# A minibinder against ST13, swap by swap

The target is the ST13 protein from Enterobacteriaceae.

Target sequence: MKMKKIILSIILISNSCYASDCFEITGKAYNIDPLILKAIAWNESKNKNGIKSKINKNGTYDIGIMQINSSHLDLLSKFNISEDDLLNDACINISVAGYILASNIKSRGNTWDAVGAYNAGYFNTPNAVELRRQYAMKIYKTYTKLKNNEQIID

Starting binder sequence: MLTPEEREVWEEIVRLVGPDPERALRAFRDASLFGSGGRRRAGKSEEEIEREYRAEYGPEIAELLRRFRRLRRERR

Computed backbone of the complex, before any changes:
């Protein structure tokens, strides 16, 4: 059980040490299992801060450890949260992801459907429904490994 | 990592904030020493900061936010 955590911990300590506390804090605030948030971070950025995606076909891009979509920037400006905050402050980025996921849970009534909507949004086209399902399954696989204290090796 | 004292204060903030996602996000912003929270406090006296947080969150959360920031600063 005390396996390859040392190698992963070294990487996390150098780039995302404070992010671990922020997953717990955010999960408690929004009543979301923090392991779901951790699973999203692994799948979106491999827990790396400071990551910005290439431009999507609709002209948006994704920002930071949780890959927050740039379409949220107008709303976030009302909280005085800037693109630079999302890019460089893992804790704010995780907090915003929790806010988005909590809002999705409220509107969709189901946690894993809300996780799917994190990636594919709310559209009810057949393609969007399938993308939400595929994303939720990917996050669920990572989540179960985390819940069972299994290493996520990439 | 949070110390036990920091975690205790933070958990009380979370309890008092309640289920409103926007209120929780504002509290996370103002709990940070730097970034958005730091920018909102920059150039203000402690009395001014306390007055603003009491107006926004009420006296209990404002006190806990002040205590949380102090605990975080003392570790640095």
């Amino acid at each position: 059980m005390k396996m390859k955590k040392i190698i992963l911990s070294i990487i996390l300590i150098s780039n995302s040490c404070y992010a671990s506390d922020c997953f717990e804090i955010t999960g408690k605030a929004y009543n979301i299992d923090p392991l779901i948030l951790k699973a999203i971070a692994w799948n979106e950025s491999k827990n790396k801060n400071g990551i910005k995606s290439k431009i999507n076909k609709n002209g948006t891009y994704d920002i930071g450890i949780m890959q927050i979509n740039s379409s949220h920037l107008d709303l976030l400006s009302k909280f005085n949260i800037s693109e630079d905050d999302l890019l460089n402050d893992a804790c704010i980025n995780i907090s915003v992801a929790g806010y988005i996921l909590a809002s999705n849970i409220k509107s969709r009534g189901n946690t894993w459907d809300a996780v799917g909507a994190y990636n594919a949004g709310y559209f009810n086209t057949p393609n969007a429904v399938e993308l939400r399902r595929q994303y939720a399954m990917k996050i669920y696989k990572t989540y179960t490994k985390l819940k069972n204290n299994e290493q996520i090796i990439d | 990592m949070l110390t036990p004292e920091e975690r205790e204060v933070w958990e009380e903030i979370v309890r008092l904030v309640g289920p409103d996602p926007e209120r929780a996000l504002r509290a996370f912003r103002d709990a940070s020493l730097f970034g958005s929270g730091g920018r909102r406090r920059a150039g203000k006296s402690e009395e001014e900061i306390e007055r603003e947080y009491r107006a926004e969150y009420g006296p209990e959360i404002a006190e806990l936010l002040r205590r949380f920031r102090r605990l975080r600063r003392e570790r640095r």

Every structure and every effect described here comes from computation, with no laboratory measurement behind it.

## The binder's N-terminus

The first mutant, M1N, is predicted to leave binding essentially unchanged. The binder's M1 only grazes the target's Y18 and D21, whereas asparagine forms a backbone hydrogen bond to D21. The pose shifts, bringing the binder's L2 and R7 into contact with the target's E24, but these additions yield no clear benefit. The starting design remains the parent, the best design so far and the one on which the next mutant is built.

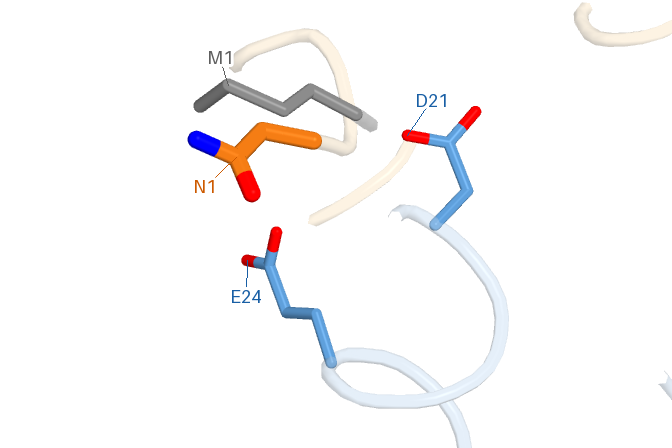
M1N near the target's D21 and E24, with the old binder laid onto the new pose, the old side chain in gray, the new one in orange and target residues in blue. Throughout, dashed lines are the polar contacts of just the one model drawn; a bond that most other predictions lack is treated as absent in the text.

Next door, L2K is predicted to impair binding. Leucine lies against the target's D21 and makes a backbone hydrogen bond to it. Lysine might seem a natural partner for an aspartate, yet it finds no lasting contact, perhaps because a flexible, charged side chain on a terminal loop is easily drawn into solvent. The binder's P21 also stops packing against the target's Y30. New contacts elsewhere, including a salt bridge from the binder's R72 to the target's D21, do not compensate, and L2 stays.

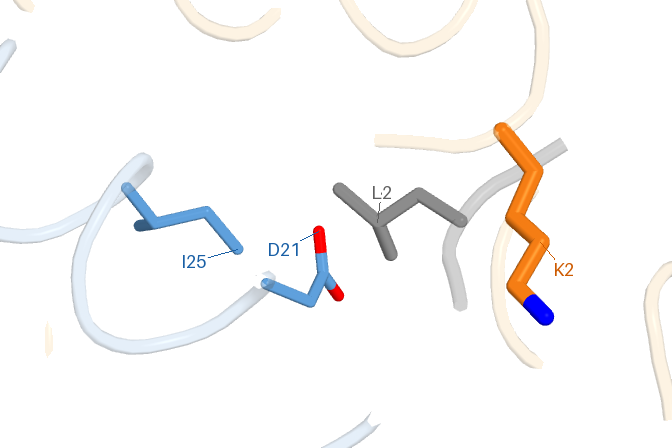
L2K, with the target's D21 and I25.

## Where helices 1 and 2 meet the target

With L25G, predicted binding is severely impaired. L25, on the binder's second helix, sits among the target's F79, I81, S95, V96 and Y99 and has a backbone hydrogen bond to Y30. The glycine mutant cannot be placed on the target with confidence. Removing the side chain probably leaves a largely hydrophobic pocket empty, and glycine may also loosen the helix. The parent keeps its leucine.

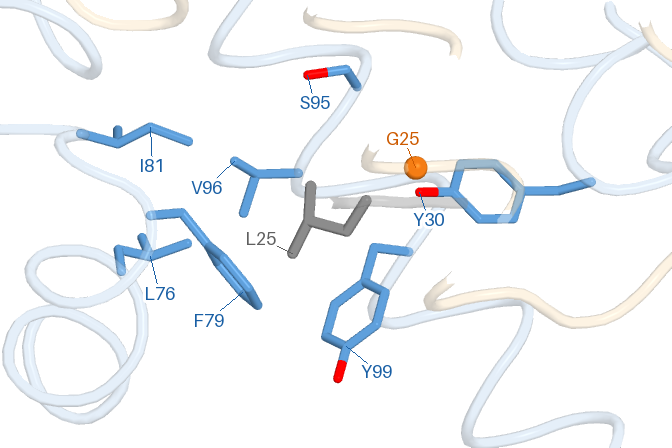
L25G amid the target's Y30, L76, F79, I81, S95, V96 and Y99.

V14Q, on the first helix, is also predicted to impair binding. Valine and glutamine both rest on the target's A29, so the contacts alone do not explain the difference. Alanine offers a side-chain amide no hydrogen-bonding partner on its methyl group, and a polar residue may be a poor match for this spot. The swap is dropped.

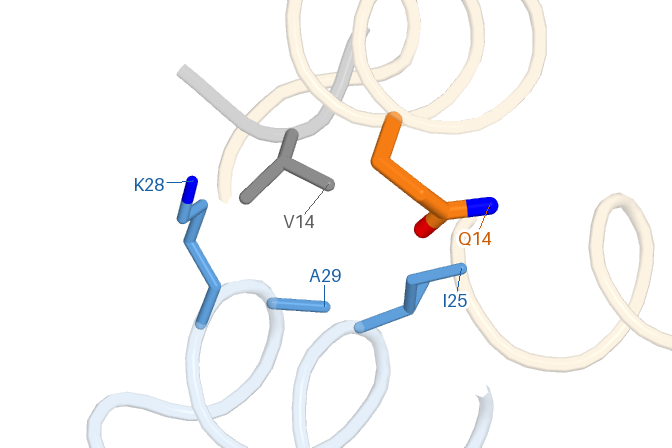
V14Q beside the target's I25, K28 and A29.

Combining L2V, V14L and F28Y impairs predicted binding and leaves the pose uncertain. In the parent, L2 meets the target's D21, V14 meets A29, and F28 on the second helix lies across I25, A29, Y30 and S95. Each swap looks conservative, but the first two move a branch point and the third adds a hydroxyl to a mostly nonpolar contact. Any of them could be responsible, and none is kept.

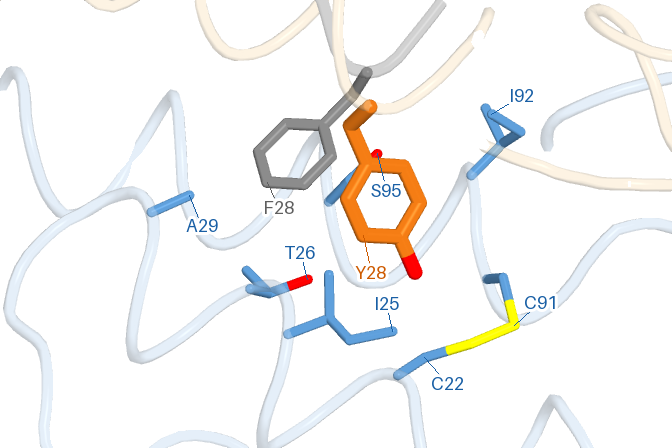
F28Y, with the target's I25, T26, A29, C91, I92 and S95 among the surrounding residues.

A large predicted impairment follows from L2F, L25E and R26V together, again without a reliable model of the complex. The mutant replaces the leucine on the target's D21, the leucine in the hydrophobic pocket and the arginine that lies against the target's F79. Burying a glutamate in that pocket would mean stripping water from a charge, which makes L25E a likely suspect, although its effect is not isolated. The parent is unchanged.

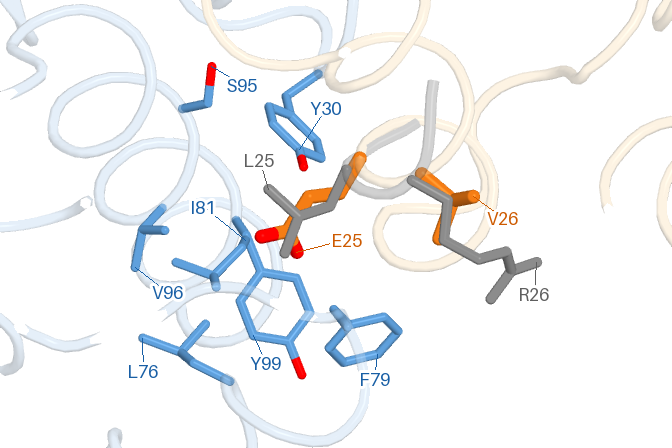
L25E and R26V near the target's Y30, F79, I81, V96 and Y99.

E11F is predicted to improve binding. On the binder's first helix, E11 forms a salt bridge with the target's K28. Phenylalanine gives that up and instead lies against the target's E24, I25 and K28. Glutamate and lysine have nonpolar stems beneath their charged tips, and together with isoleucine these can make a bed for an aromatic ring. Covering that surface seems to be worth more than a salt bridge that competes with water. This mutant becomes the parent.

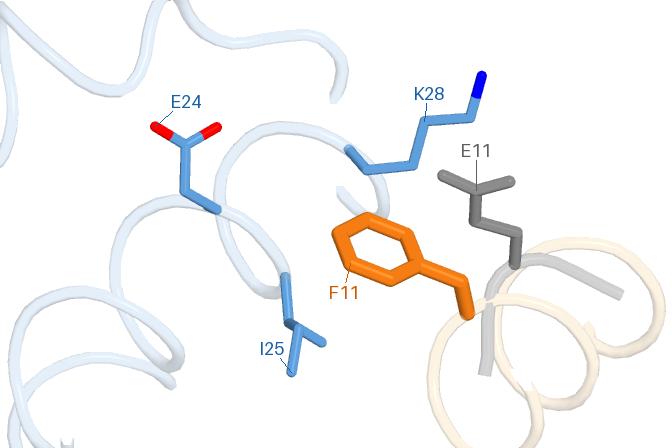
E11F against the target's E24, I25 and K28.

## Helix 2 and the flanking contacts

The mutant carrying L2E, F28M and S36K is predicted to impair binding. Glutamate at binder position 2 loses leucine's hold on the target's D21, whose negative charge it shares. M28 touches the target's T26, A29 and S95, as F28 does in this parent, but trades I25 for Y30. On the third helix, K36 loses serine's contact with the target's I81. The pose also shifts, breaking a salt bridge between the binder's R7 and the target's D21 and taking F11 off the target's E24. The cost cannot be assigned to one swap, and all three are discarded.

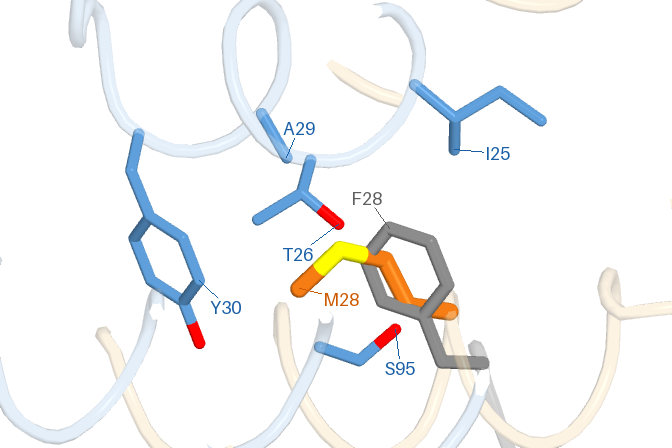
F28M, with the target's I25, T26, A29, Y30 and S95.

Together, F11Y, E22A and L25M sharply impair predicted binding, and no dependable pose emerges. Tyrosine adds a hydroxyl to the ring that covers the target's E24, I25 and K28. Alanine removes most of the side chain that lies against the target's F79 and Y99, and methionine puts a flexible, unbranched chain in the leucine pocket. Broadly preserving hydrophobic character is not enough in this combination, so the parent stands.

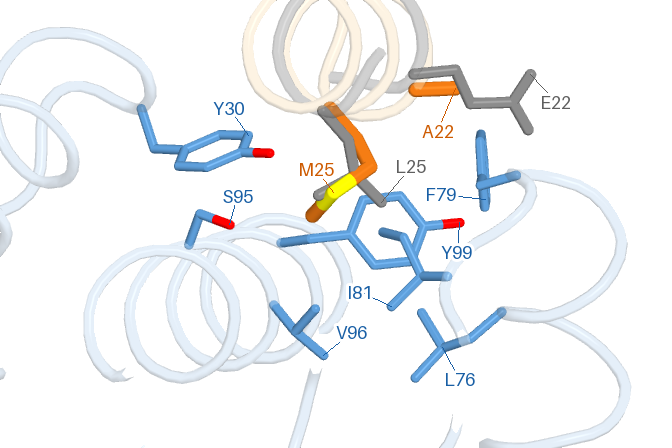
L25M and E22A near the target's Y30, F79, I81, V96 and Y99.

L25Y alone is predicted to impair binding greatly. Leucine's contacts with the target's F79, I81, S95, V96 and Y99 give way to a complex that cannot be modelled confidently. Tyrosine is longer, more rigid and polar at its tip, and may not fit the space. Taken with L25G, this suggests that the pocket needs filling by a side chain of a particular size and shape. L25 is retained.

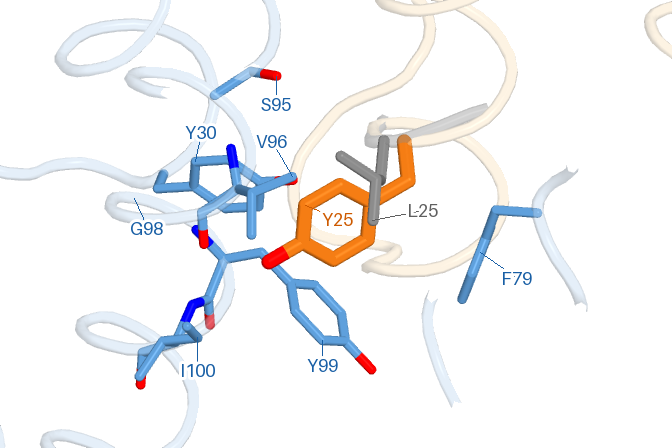
L25Y, with the variant laid onto the earlier design's pose, near the target's Y30, F79, S95, V96, Y99 and I100.

For S36Y, the prediction is impaired binding. The binder's small serine sits against I81 in a target loop, while tyrosine makes no persistent contact. Lysine at this position also fails to engage the target, so there may be little room for a large side chain to approach the loop. Serine stays.

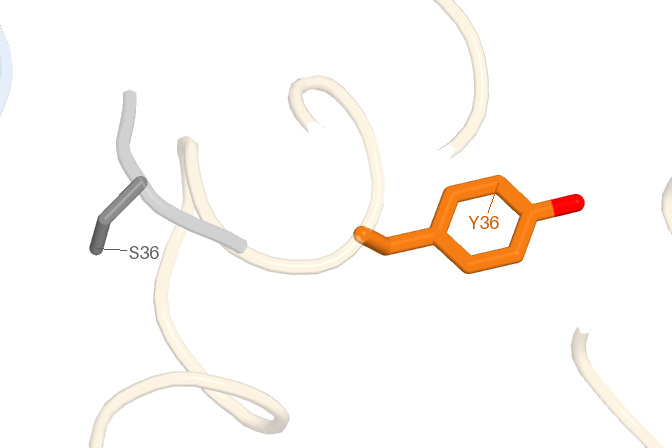
S36Y, with the old binder laid onto the new pose and no target residue close enough to be drawn.

## Around the target's A29

Predicted binding improves with P19G. The proline, in the loop between the binder's first two helices, has no regular contact with the target, and glycine merely brushes the target's A29. The binder's R29 even loses its packing against the target's F79, so the contacts do not account for the gain. Glycine allows backbone angles that proline forbids and may let the two helices settle more comfortably. The swap is carried forward in the new parent.

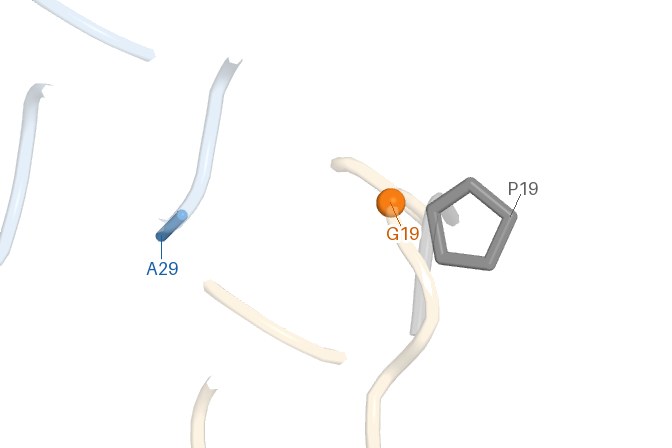
P19G beside the target's A29.

Adding V14I, A27V and R39I is predicted to improve binding further. In this parent V14 touches the target's K28 and A29, and isoleucine, one carbon larger, reaches I25 as well. It keeps valine's branching next to the backbone, which the glutamine and leucine tried earlier both lack. Binder position 27 has no stable target contact before or after. I39 gives up arginine's salt bridge to the target's D85 and its hydrogen bond to the backbone of N80, but the binder's S36 now hydrogen-bonds to both residues.

Elsewhere the binder's R29 gains packing on the target's N80, while E22 leaves Y99, F28 leaves A29 and L25 loses its hydrogen bond to Y30. The extra reach of I14 is a plausible contributor, but no swap can be credited individually. All three pass into the parent.

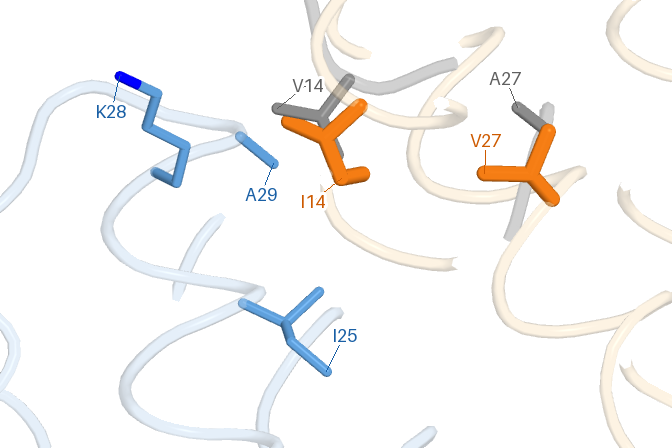
V14I and A27V, with the target's I25, K28 and A29.

## Around the target's Y18 and the leucine pocket

F34M is predicted to impair binding. From a binder loop, phenylalanine only skims the target's N15, whereas methionine packs against Y18, D89 and C91. The binder's S32 also gains contact with the target's I92. In exchange, the binder's M1 loses a backbone hydrogen bond with the target's C17, L2 leaves Y18 and F28 leaves C91. Methionine may be displacing more useful interactions, and the parent keeps F34.

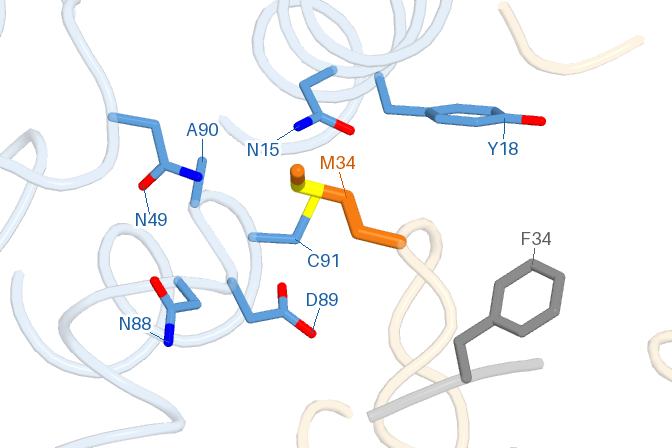
F34M, with the old binder laid onto the new pose, near the target's N15, Y18, D89 and C91.

The swap R72F likewise impairs predicted binding. On the binder's fifth helix, arginine hydrogen-bonds to the backbone of the target's S14 and lies against Y18. Phenylalanine cannot donate that bond and does not hold on to Y18 either. New packing of the binder's F28 on the target's A29, and of S32 on I92, does not make up the loss. Arginine's reach and polar tip appear to suit this edge, and it stays.

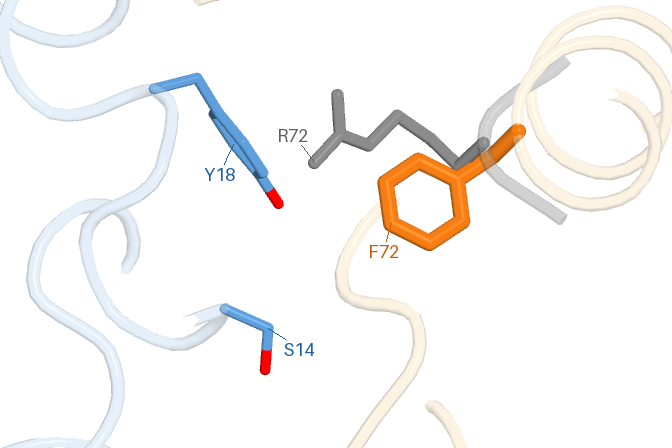
R72F near the target's S14 and Y18.

With M1A, L2F and L25F, predicted binding is heavily impaired and the binder has no trustworthy placement. In the parent, M1 pairs its backbone with that of the target's C17, L2 touches Y18 and D21, and L25 nestles among F79, I81, V96 and Y99. Alanine could in principle preserve a backbone bond, whereas both phenylalanines demand extra room. Crowding at position 25 would agree with the L25Y result, but the swaps are not separated here, and none is adopted.

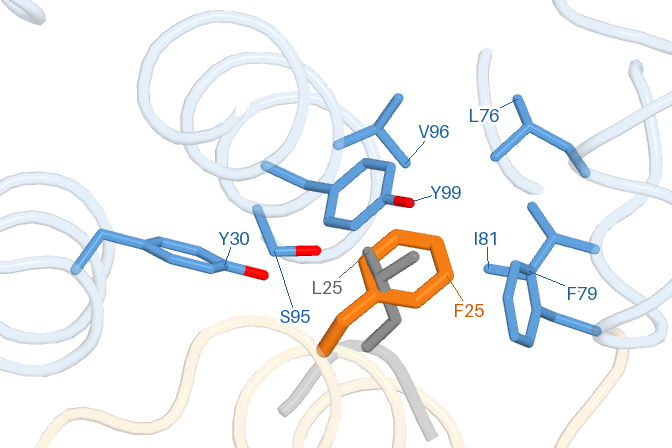
L25F amid the target's Y30, L76, F79, I81, S95, V96 and Y99.

## What the target asks of a binder

The best design overall carries E11F, V14I, P19G, A27V and R39I. It has a confidently modelled interface and is predicted to bind far better than the starting design.

Final binder sequence: MLTPEEREVWFEIIRLVGGDPERALRVFRDASLFGSGGIRRAGKSEEEIEREYRAEYGPEIAELLRRFRRLRRERR

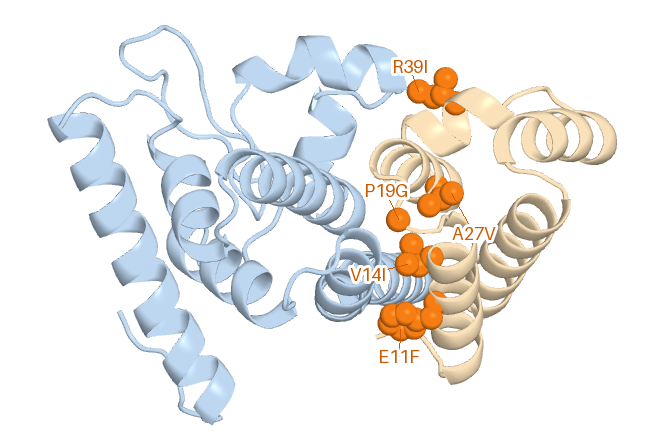
The whole final complex, with the target in pale blue, the binder in pale orange and the side chains that differ from the start as orange spheres.

Above all, the predictions favor leucine at binder position 25, in the pocket formed by the target's F79, I81, V96 and Y99. Every mutant that replaces it fares far worse, although only glycine and tyrosine are tested alone. The binder's P21, E22, A24, R26 and R29 surround this anchor, meeting the target from Y30 and Y99 across to F79–I81.

Along the target helix bearing E24, I25, K28 and A29, the predictions favor nonpolar cover: phenylalanine at binder position 11 and valine or isoleucine at 14, with W10 and F28 also resting on I25. Glycine is preferred to proline at 19. At the edges, the favored residues are leucine at 2 against the target's Y18 and D21, a small serine at 36 beside N80 and D85, and arginine at 72 reaching S14 and Y18.

The predictions argue against emptying or overfilling the leucine pocket, and against lysine at 2, glutamine at 14, methionine at 34, tyrosine at 36 and phenylalanine at 72. They also caution against judging a swap by its own contacts, since the salt bridges from binder positions 11 and 39 are both given up in better designs, while the added packing of M34 comes with a worse one.